Student: The target is a YlbF family regulator from Oscillospiraceae bacterium, and the binder is a 69-residue minibinder.
Target sequence: MEIMELARELGNMLKKTDVMKRAQAAEAAFQADSALQADISEYNAQQQAISSTEDEAFRTAIKERIDSLYDKIIGYPAYVEYLRANEEVSRLMNDVNEEINFAITGEHSSCGGNCSSCGGCH
Starting binder sequence: PPDPGDEILRILSSRVNALQRAEEPDRDELRELDRRLEALQRSGDFSRHQRFWAFLLEIEVRQLLRESN

Predicted structure:
Amino acid sequence: MEIMELARELGNMLKKTDVMKRAQAAEAAFQADSALQADISEYNAQQQAISSTEDEAFRTAIKERIDSLYDKIIGYPAYVEYLRANEEVSRLMNDVNEEINFAITGEHSSCGGNCSSCGGCH
Amino acid sequence: PPDPGDEILRILSSRVNALQRAEEPDRDELRELDRRLEALQRSGDFSRHQRFWAFLLEIEVRQLLRESN
């Protein structure tokens, strides 16, 4: 059994987890939220515009709009769910990596009871 | 003098915009942008707004990767 074949099988299994399904749904909802996407598009445009604006009054107005857009964007339910779902994906992937590292190097995932002297853990 | 983090992000934003307009965006460049934007989000030198902007750009890069297969 080839190592790359195993990696593909792992990817197929990961795709079927509730964690990955939640992330896919969160991604779809994030992209489908027209008001959120319009605010993100404007946020990018304002960040580009401030560098080419020499007038201090215009720069101040642009900065205020950027701050307002930040506050709006982080308040969208689709944005919040996107963050939460992706945090769970990160946790899952860290767990997967830890299992791989354990298989390569030995026990490193727990220092409970049997690692009673963490100073003695090599 | 302009904030170096803002200057970096403006350059990266311009590259993302160019790739968004391309008929066949370079997938290797998109993957490199994704890695670079992710690393910048963890930078201790970046402000809250800079990390946020990098995050929004990375979302766009990932969408372009899905569309370009």
The complexes and their changes in binding are all computed by a model, not measured. The first mutant takes arginine 10 to asparagine, in the binder's helix 1. How does it fare?

Tutor: Predicted binding is essentially unchanged, so the replacement is dropped; only a mutant that improves on the running best is carried forward. The binder's Arg10 hydrogen-bonds through its backbone to the target's Gln48 and packs against Ser51. Asn10 hydrogen-bonds to Ser51 instead. Probably one polar contact makes up for another.

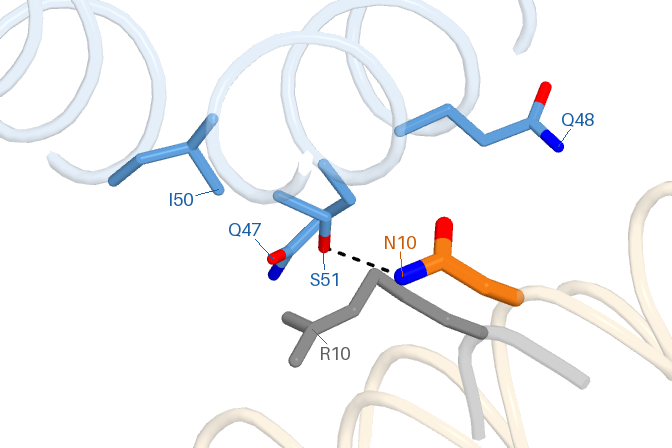
Arginine 10 to asparagine, with the old side chain gray, the new one orange, and the target's Gln47, Gln48, Ile50 and Ser51 blue. Dashes in these pictures mark polar contacts in a single prediction; the description keeps to bonds found in a majority of the models.

Student: Next, three replacements together: arginine 10 to glutamate, phenylalanine 52 to valine and arginine 66 to tyrosine. The last two sit in helix 3.

Tutor: Together they are predicted to destabilize the complex strongly, and the running best stands. Phe52 packs against the target's Tyr43, Tyr70, Ile73, Ile74 and Tyr79, while Val52 reaches only Tyr70. Arg66 gives up its salt bridge with the target's Glu27, and Glu10 loses the backbone bond to Gln48. The smaller side chain at 52 likely fills less of the greasy surface, but the three effects can't be separated here.

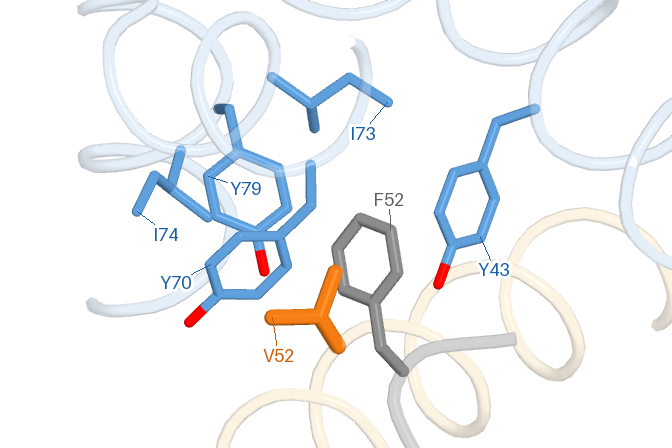
Phenylalanine 52 to valine, beside the target's Tyr43, Tyr70, Ile73, Ile74 and Tyr79.

Student: What about phenylalanine 52 to arginine, leucine 56 to valine and isoleucine 59 to leucine, all in helix 3?

Tutor: This mutant is expected to hurt badly, and none of it is kept. The whole binder shifts on the target. Arg52 touches only Tyr70 of the five residues Phe52 covers. Val56 keeps Leu56's contacts with Ile40 and Tyr43 and adds Tyr70, whereas Leu59 trades Phe30 and Tyr82 for Ile40. A charged side chain among aromatic and aliphatic ones is a plausible culprit, though not an isolated one.

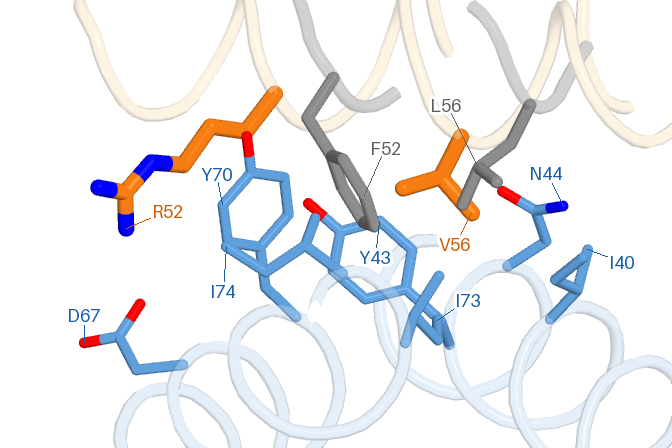
Phenylalanine 52 to arginine and leucine 56 to valine, near the target's Ile40, Tyr43, Asn44, Asp67, Tyr70, Ile73 and Ile74.

Student: Now position 59 alone: isoleucine 59 to phenylalanine.

Tutor: No real change is predicted, and isoleucine stays. Ile59 packs against the target's Phe30 and Tyr82; Phe59 holds both and adds Gln31. Meanwhile the binder's Arg66 stops packing on Glu27. The extra contact may simply be offset by that loss.

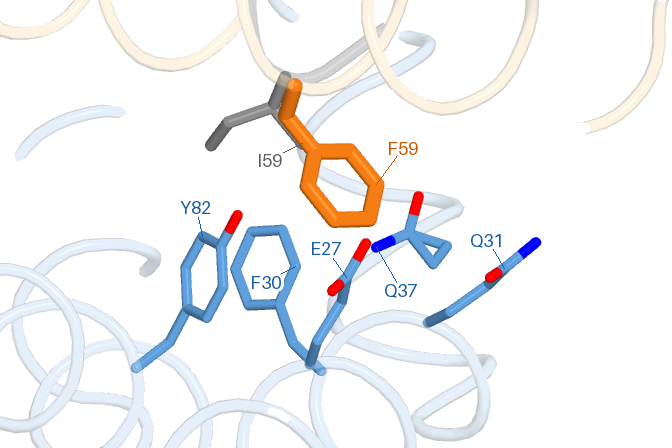
Isoleucine 59 to phenylalanine, with the target's Glu27, Phe30, Gln31, Gln37 and Tyr82.

Student: And leucine 56 to tryptophan, leucine 57 to isoleucine and isoleucine 59 to lysine?

Tutor: Predicted binding is sharply reduced, so all three are discarded. The model no longer places the binder reliably, which leaves no new contacts to read. What is at stake is Leu56's packing on the target's Ile40 and Tyr43, and Ile59's on Phe30 and Tyr82; Leu57 only grazes Asn44. A bulkier ring at 56 and a charge at 59 both look risky on a nonpolar surface, but neither is tested alone.

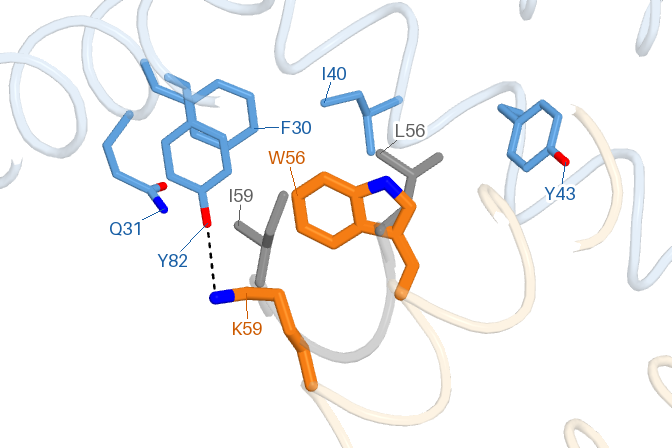
Leucine 56 to tryptophan and isoleucine 59 to lysine, near the target's Phe30, Gln31, Ile40, Tyr43 and Tyr82.

Student: The next mutant combines arginine 21 to alanine in helix 1, arginine 36 to isoleucine in helix 2 and histidine 49 to arginine in helix 3.

Tutor: This one is predicted to stabilize the complex, and all three replacements enter the running best. His49 hydrogen-bonds to the target's Tyr43 and packs on Tyr70. Arg49 keeps Tyr70 and forms a salt bridge with Asp67. Positions 21 and 36 have no lasting contact with the target before or after. The new charge pairing is the likeliest source of the gain, though the trial doesn't prove it.

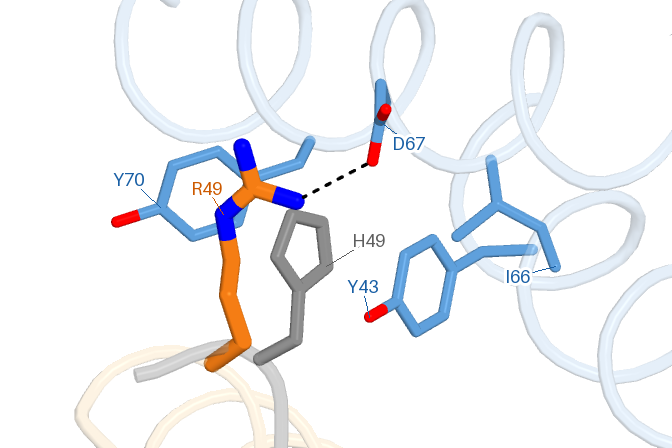
Histidine 49 to arginine, with the target's Tyr43, Ile66, Asp67 and Tyr70.

Student: On that new background, try glutamate 7 to phenylalanine in helix 1, with leucine 56 to glutamate and glutamine 63 to glycine in helix 3.

Tutor: The combination is expected to hurt severely, and it goes no further. Again the predicted placement can't be trusted. Beforehand, Leu56 packs on the target's Ile40 and Tyr43, Gln63 packs on Gln31, and Glu7 touches nothing steadily. Putting a negative charge where leucine meets nonpolar side chains may well be costly, but the blame remains shared.

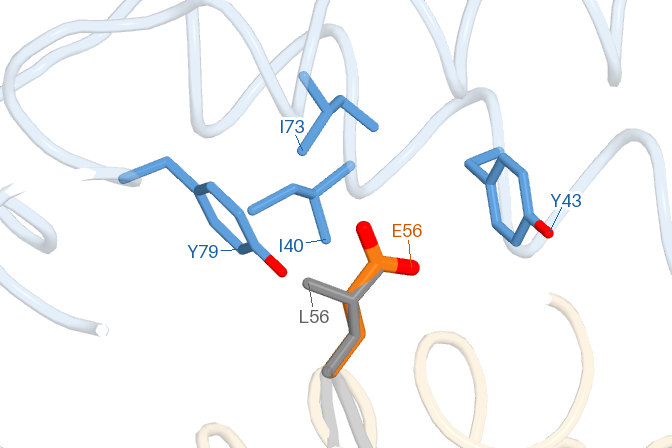
Leucine 56 to glutamate, laid onto the earlier design's pose, with the target's Ile40, Tyr43, Ile73 and Tyr79.

Student: Suppose three helix 3 positions all become methionine: phenylalanine 52, phenylalanine 55 and leucine 56.

Tutor: That is predicted to destabilize the complex heavily, so the running best is untouched. No dependable placement emerges. The two phenylalanines normally cover much of the target's nonpolar surface, with Phe55 packing on Tyr79, Tyr82 and Leu83. Methionine is nonpolar too, so greasiness alone may not be enough; the lost aromatic rings could matter.

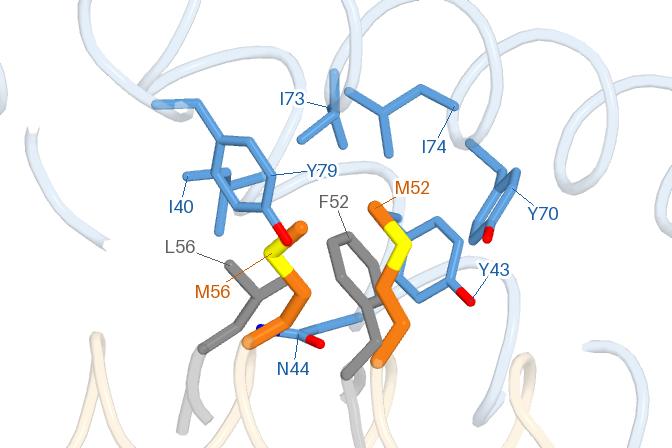
Phenylalanine 52 and leucine 56 to methionine, near the target's Ile40, Tyr43, Asn44, Tyr70, Ile73, Ile74 and Tyr79.

Student: Then arginine 10 to tyrosine and serine 14 to alanine in helix 1, plus phenylalanine 55 to glycine in helix 3?

Tutor: Predicted binding is plainly reduced, and the trio is rejected. In the running best, Arg10's side chain hydrogen-bonds to the backbone of the target's Gln47, and its own backbone bonds to Gln48. Tyr10 has neither bond and packs on Ile50 and Ser51. Ala14 loses Ser14's hydrogen bond to Gln48, and Gly55, with no side chain to offer, makes no steady contact. Any of these losses could contribute.

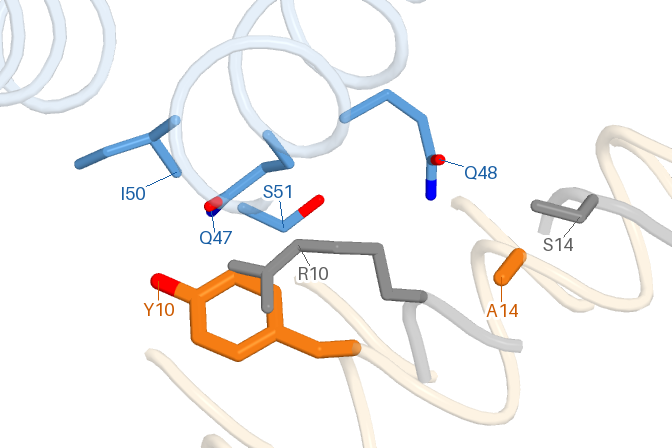
Arginine 10 to tyrosine and serine 14 to alanine, with the target's Gln47, Gln48, Ile50 and Ser51.

Student: Here is a single replacement in helix 1: serine 13 to asparagine.

Tutor: It is expected to hurt, clearly though not drastically, and serine remains. Ser13 hydrogen-bonds to the target's Gln48; Asn13 only brushes Asn44, Gln47 and Gln48. Nearby, Ser14 and Asn17 pick up new bonds to Gln48, but Arg10's backbone bond to Gln48 and Trp53's bond to Asn44 vanish. The larger side chain probably disturbs a close polar fit.

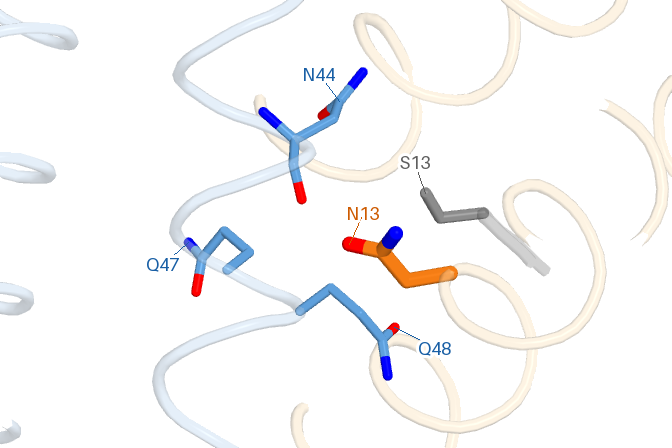
Serine 13 to asparagine, with the target's Asn44, Gln47 and Gln48.

Student: What does phenylalanine 52 to methionine do by itself?

Tutor: Even alone, it is predicted to destabilize the complex greatly, and phenylalanine is retained. Met52 still packs on the target's Tyr43, Tyr70, Ile73 and Tyr79, losing only Ile74. Arg49 gains bonds to Tyr43 and Gln47, while Arg10 and Ser14 lose theirs to Gln47 and Gln48. Contacts alone don't fully explain so large a drop; the missing aromatic ring is a reasonable suspect.

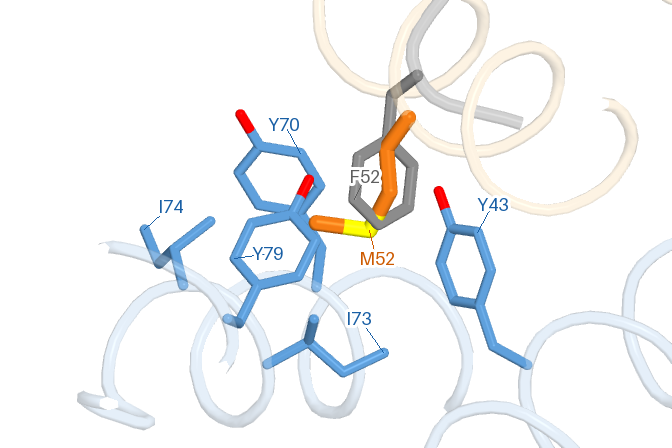
Phenylalanine 52 to methionine, with the target's Tyr43, Tyr70, Ile73, Ile74 and Tyr79.

Student: And leucine 56 to valine by itself?

Tutor: Predicted binding holds level, which isn't enough to displace leucine. Val56 still packs on the target's Ile40 and Tyr43, and adds packing and a backbone hydrogen bond to Asn44. Against that, the bonds from Arg10 and Ser14 to Gln47 and Gln48 disappear. Valine is also nonpolar, which probably helps it stand in here.

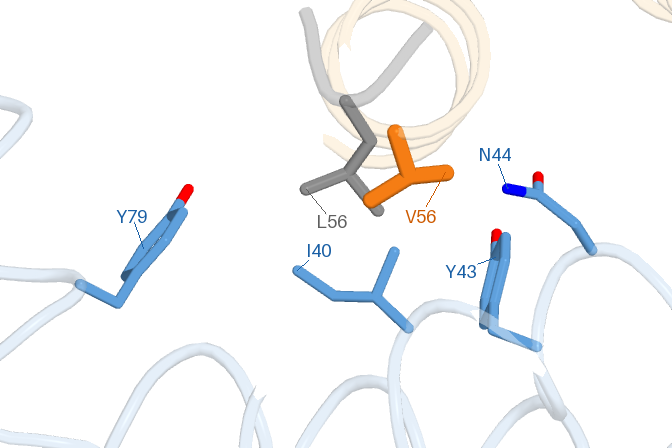
Leucine 56 to valine, with the target's Ile40, Tyr43, Asn44 and Tyr79.

Student: Next come arginine 10 to phenylalanine, arginine 48 to leucine and arginine 66 to tyrosine.

Tutor: Together they are expected to hurt a great deal, and none is adopted. The model can't settle on a placement. Arg10 has its bonds to the target's Gln47 and Gln48 to lose, whereas Arg48 and Arg66 make only faint contact with Tyr70 and Glu27. Phenylalanine can't replace the polar bond of arginine's side chain, but the others may share the damage.

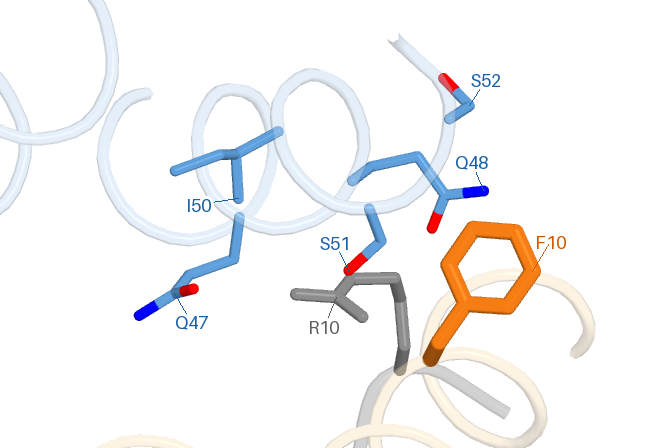
Arginine 10 to phenylalanine, with the target's Gln47, Gln48, Ile50, Ser51 and Ser52.

Student: Isoleucine 36 to arginine puts back the starting residue in helix 2. What follows?

Tutor: Next to nothing: predicted binding is unchanged, and isoleucine stays. Neither side chain has a steady contact with the target. So the earlier gain doesn't seem to depend on Ile36, leaving Arg49 and Ala21 as its candidates.

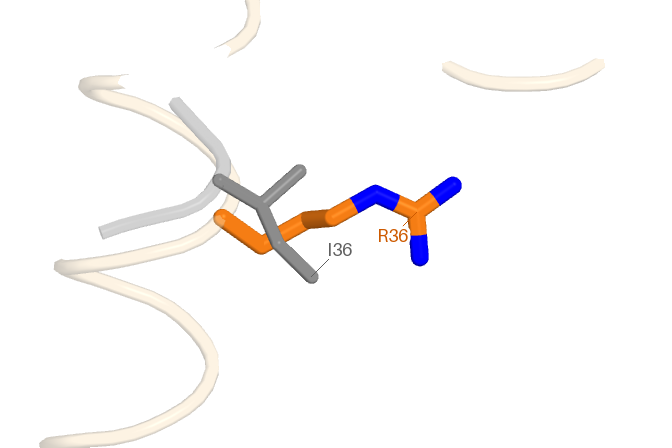
Isoleucine 36 to arginine, with no target residue close enough to be drawn.

Student: Back in helix 3, consider isoleucine 59 to alanine.

Tutor: Predicted binding is improved, and Ala59 joins the running best. It gives up Ile59's packing on the target's Tyr82 but keeps Phe30, and its backbone now hydrogen-bonds to Gln31. Perhaps the small side chain leaves room for that bond.

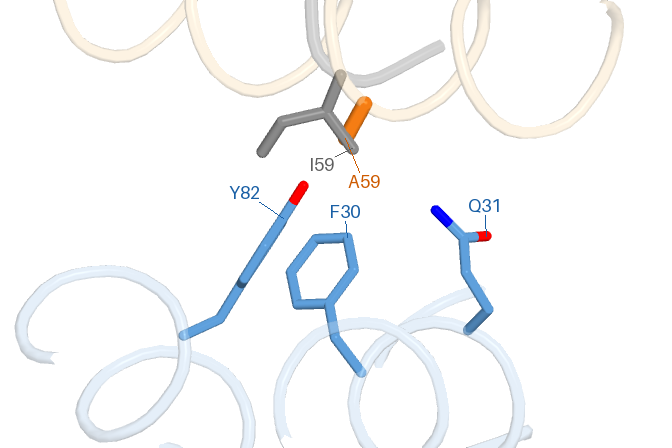
Isoleucine 59 to alanine, with the target's Phe30, Gln31 and Tyr82.

Student: One helix turn along is glutamine 63 to histidine.

Tutor: The complex is predicted to be about as stable as before, so glutamine is kept. Both side chains pack on the target's Gln31, although the binder's Glu60 loses its hydrogen bond to Asn44. Histidine, also polar, seems an adequate substitute.

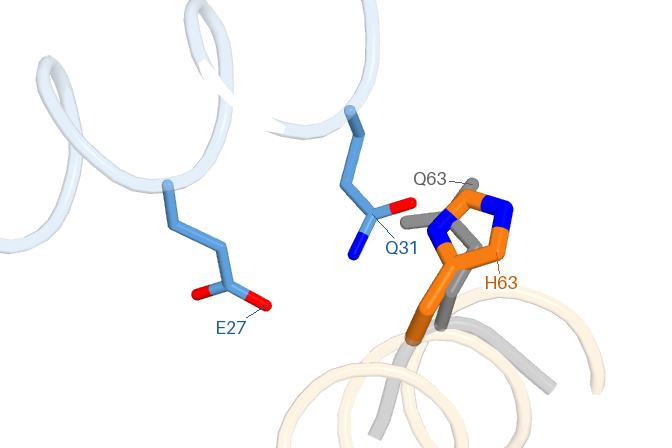
Glutamine 63 to histidine, with the target's Glu27 and Gln31.

Student: Now arginine 10 to leucine, phenylalanine 52 to isoleucine and alanine 59 back to isoleucine.

Tutor: This set is predicted to weaken binding dramatically, and Ala59 survives in the running best. Leu10 loses the bonds to the target's Gln47 and Gln48. Ile52 reaches only Tyr70 and Ile74, and Ile59 lacks the backbone bond to Gln31. Arg49's salt bridge with Asp67 goes too. Isoleucine's lack of a ring at 52 fits the loss, but it is one change among three.

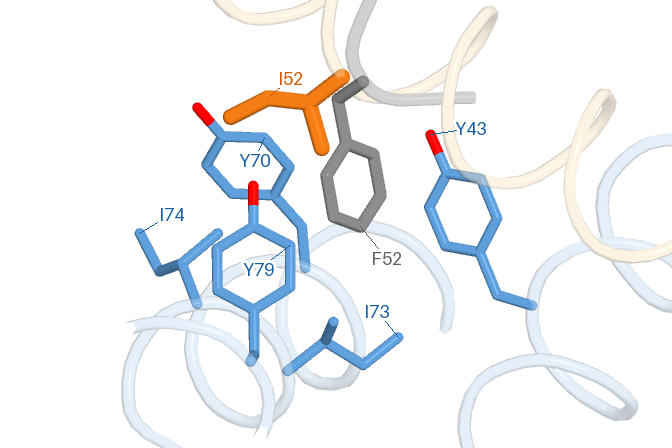
Phenylalanine 52 to isoleucine, with the target's Tyr43, Tyr70, Ile73, Ile74 and Tyr79.

Student: How about serine 14 to aspartate, leucine 57 to phenylalanine and glutamate 60 to methionine?

Tutor: They are expected to hurt very much, and all are set aside. Asp14 and Met60 lose hydrogen bonds to the target's Gln48 and Asn44 respectively, and Arg10's bonds to Gln47 and Gln48 go as well. Phe57, like Leu57, hardly meets Asn44. Methionine can't supply the polar side-chain bond that glutamate does, which may be part of the cost.

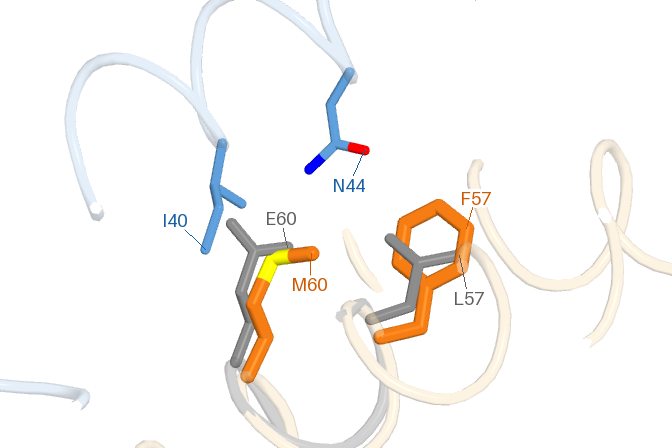
Glutamate 60 to methionine and leucine 57 to phenylalanine, with the target's Ile40 and Asn44.

Student: And arginine 10 to leucine, phenylalanine 55 to valine and leucine 56 to asparagine?

Tutor: Predicted binding falls steeply, and the running best holds. Val55 still packs on the target's Tyr79, Tyr82 and Leu83. Asn56 swaps Ile73 for Tyr43 and gains a backbone bond to Asn44, but Leu10 loses Arg10's hydrogen bonds, and those of Trp53 to Asn44 and Ala59 to Gln31 also break. Polar asparagine suits nonpolar neighbors poorly, a likely but unproven factor.

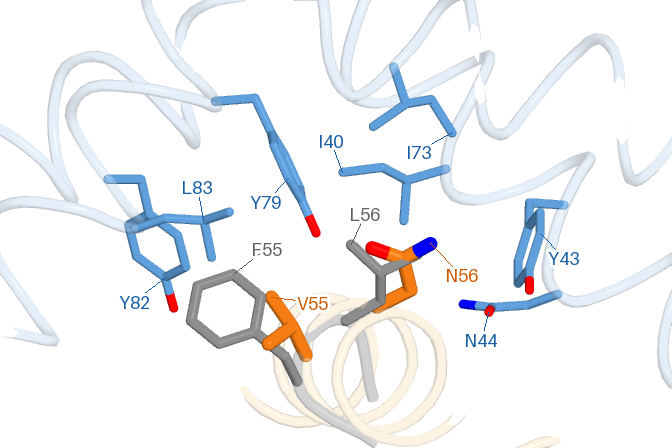
Leucine 56 to asparagine and phenylalanine 55 to valine, with the target's Ile40, Tyr43, Asn44, Ile73, Tyr79, Tyr82 and Leu83.

Student: Which design is best overall?

Tutor: The one carrying Ala21, Ile36, Arg49 and Ala59, with predicted binding far better than the start's.
Final binder sequence: PPDPGDEILRILSSRVNALQAAEEPDRDELRELDRILEALQRSGDFSRRQRFWAFLLEAEVRQLLRESN

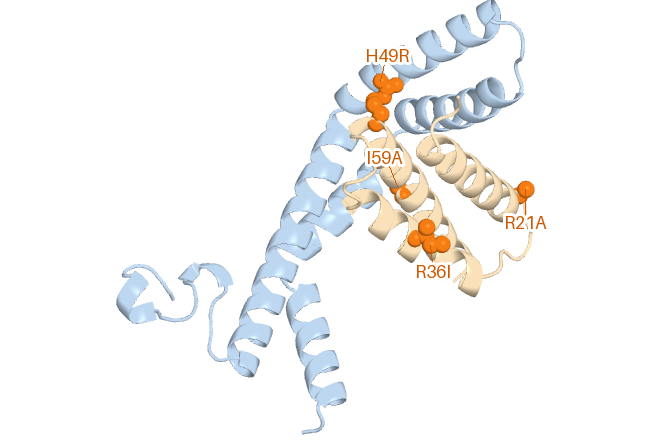
The whole final complex, target pale blue and binder pale orange, with the side chains that differ from the start as orange spheres.

Student: So what does this target want from a binder?

Tutor: The predictions favor a helix 3 with a nonpolar face. Phenylalanine at 52, against the target's Tyr43, Tyr70, Ile73, Ile74 and Tyr79, is the firmest lesson: methionine alone is very costly, and every mutant with valine, isoleucine or arginine there also fares far worse. Position 56 accepts leucine or valine; tryptophan, methionine, glutamate and asparagine appear only in losing combinations. Phe55 looks worth keeping, though it is never tested alone.

Around that face, polar contacts matter. Arginine at 49 can pair with the target's Asp67, and probably explains much of the first gain. Alanine is favored at 59, with isoleucine and phenylalanine about equal behind it. In helix 1, serine at 13 is preferred to asparagine, and Ser14 is best left to bond with Gln48. Position 10 tolerates asparagine in the starting design, while its nonpolar replacements occur only in losing groups. Trp53 and Glu60 both reach Asn44; the first is never varied, the second only in company. Glutamine or histidine serves at 63, and position 36 seems free to vary. Above all, avoid giving up the ring at 52, and be wary of placing charge on the nonpolar face.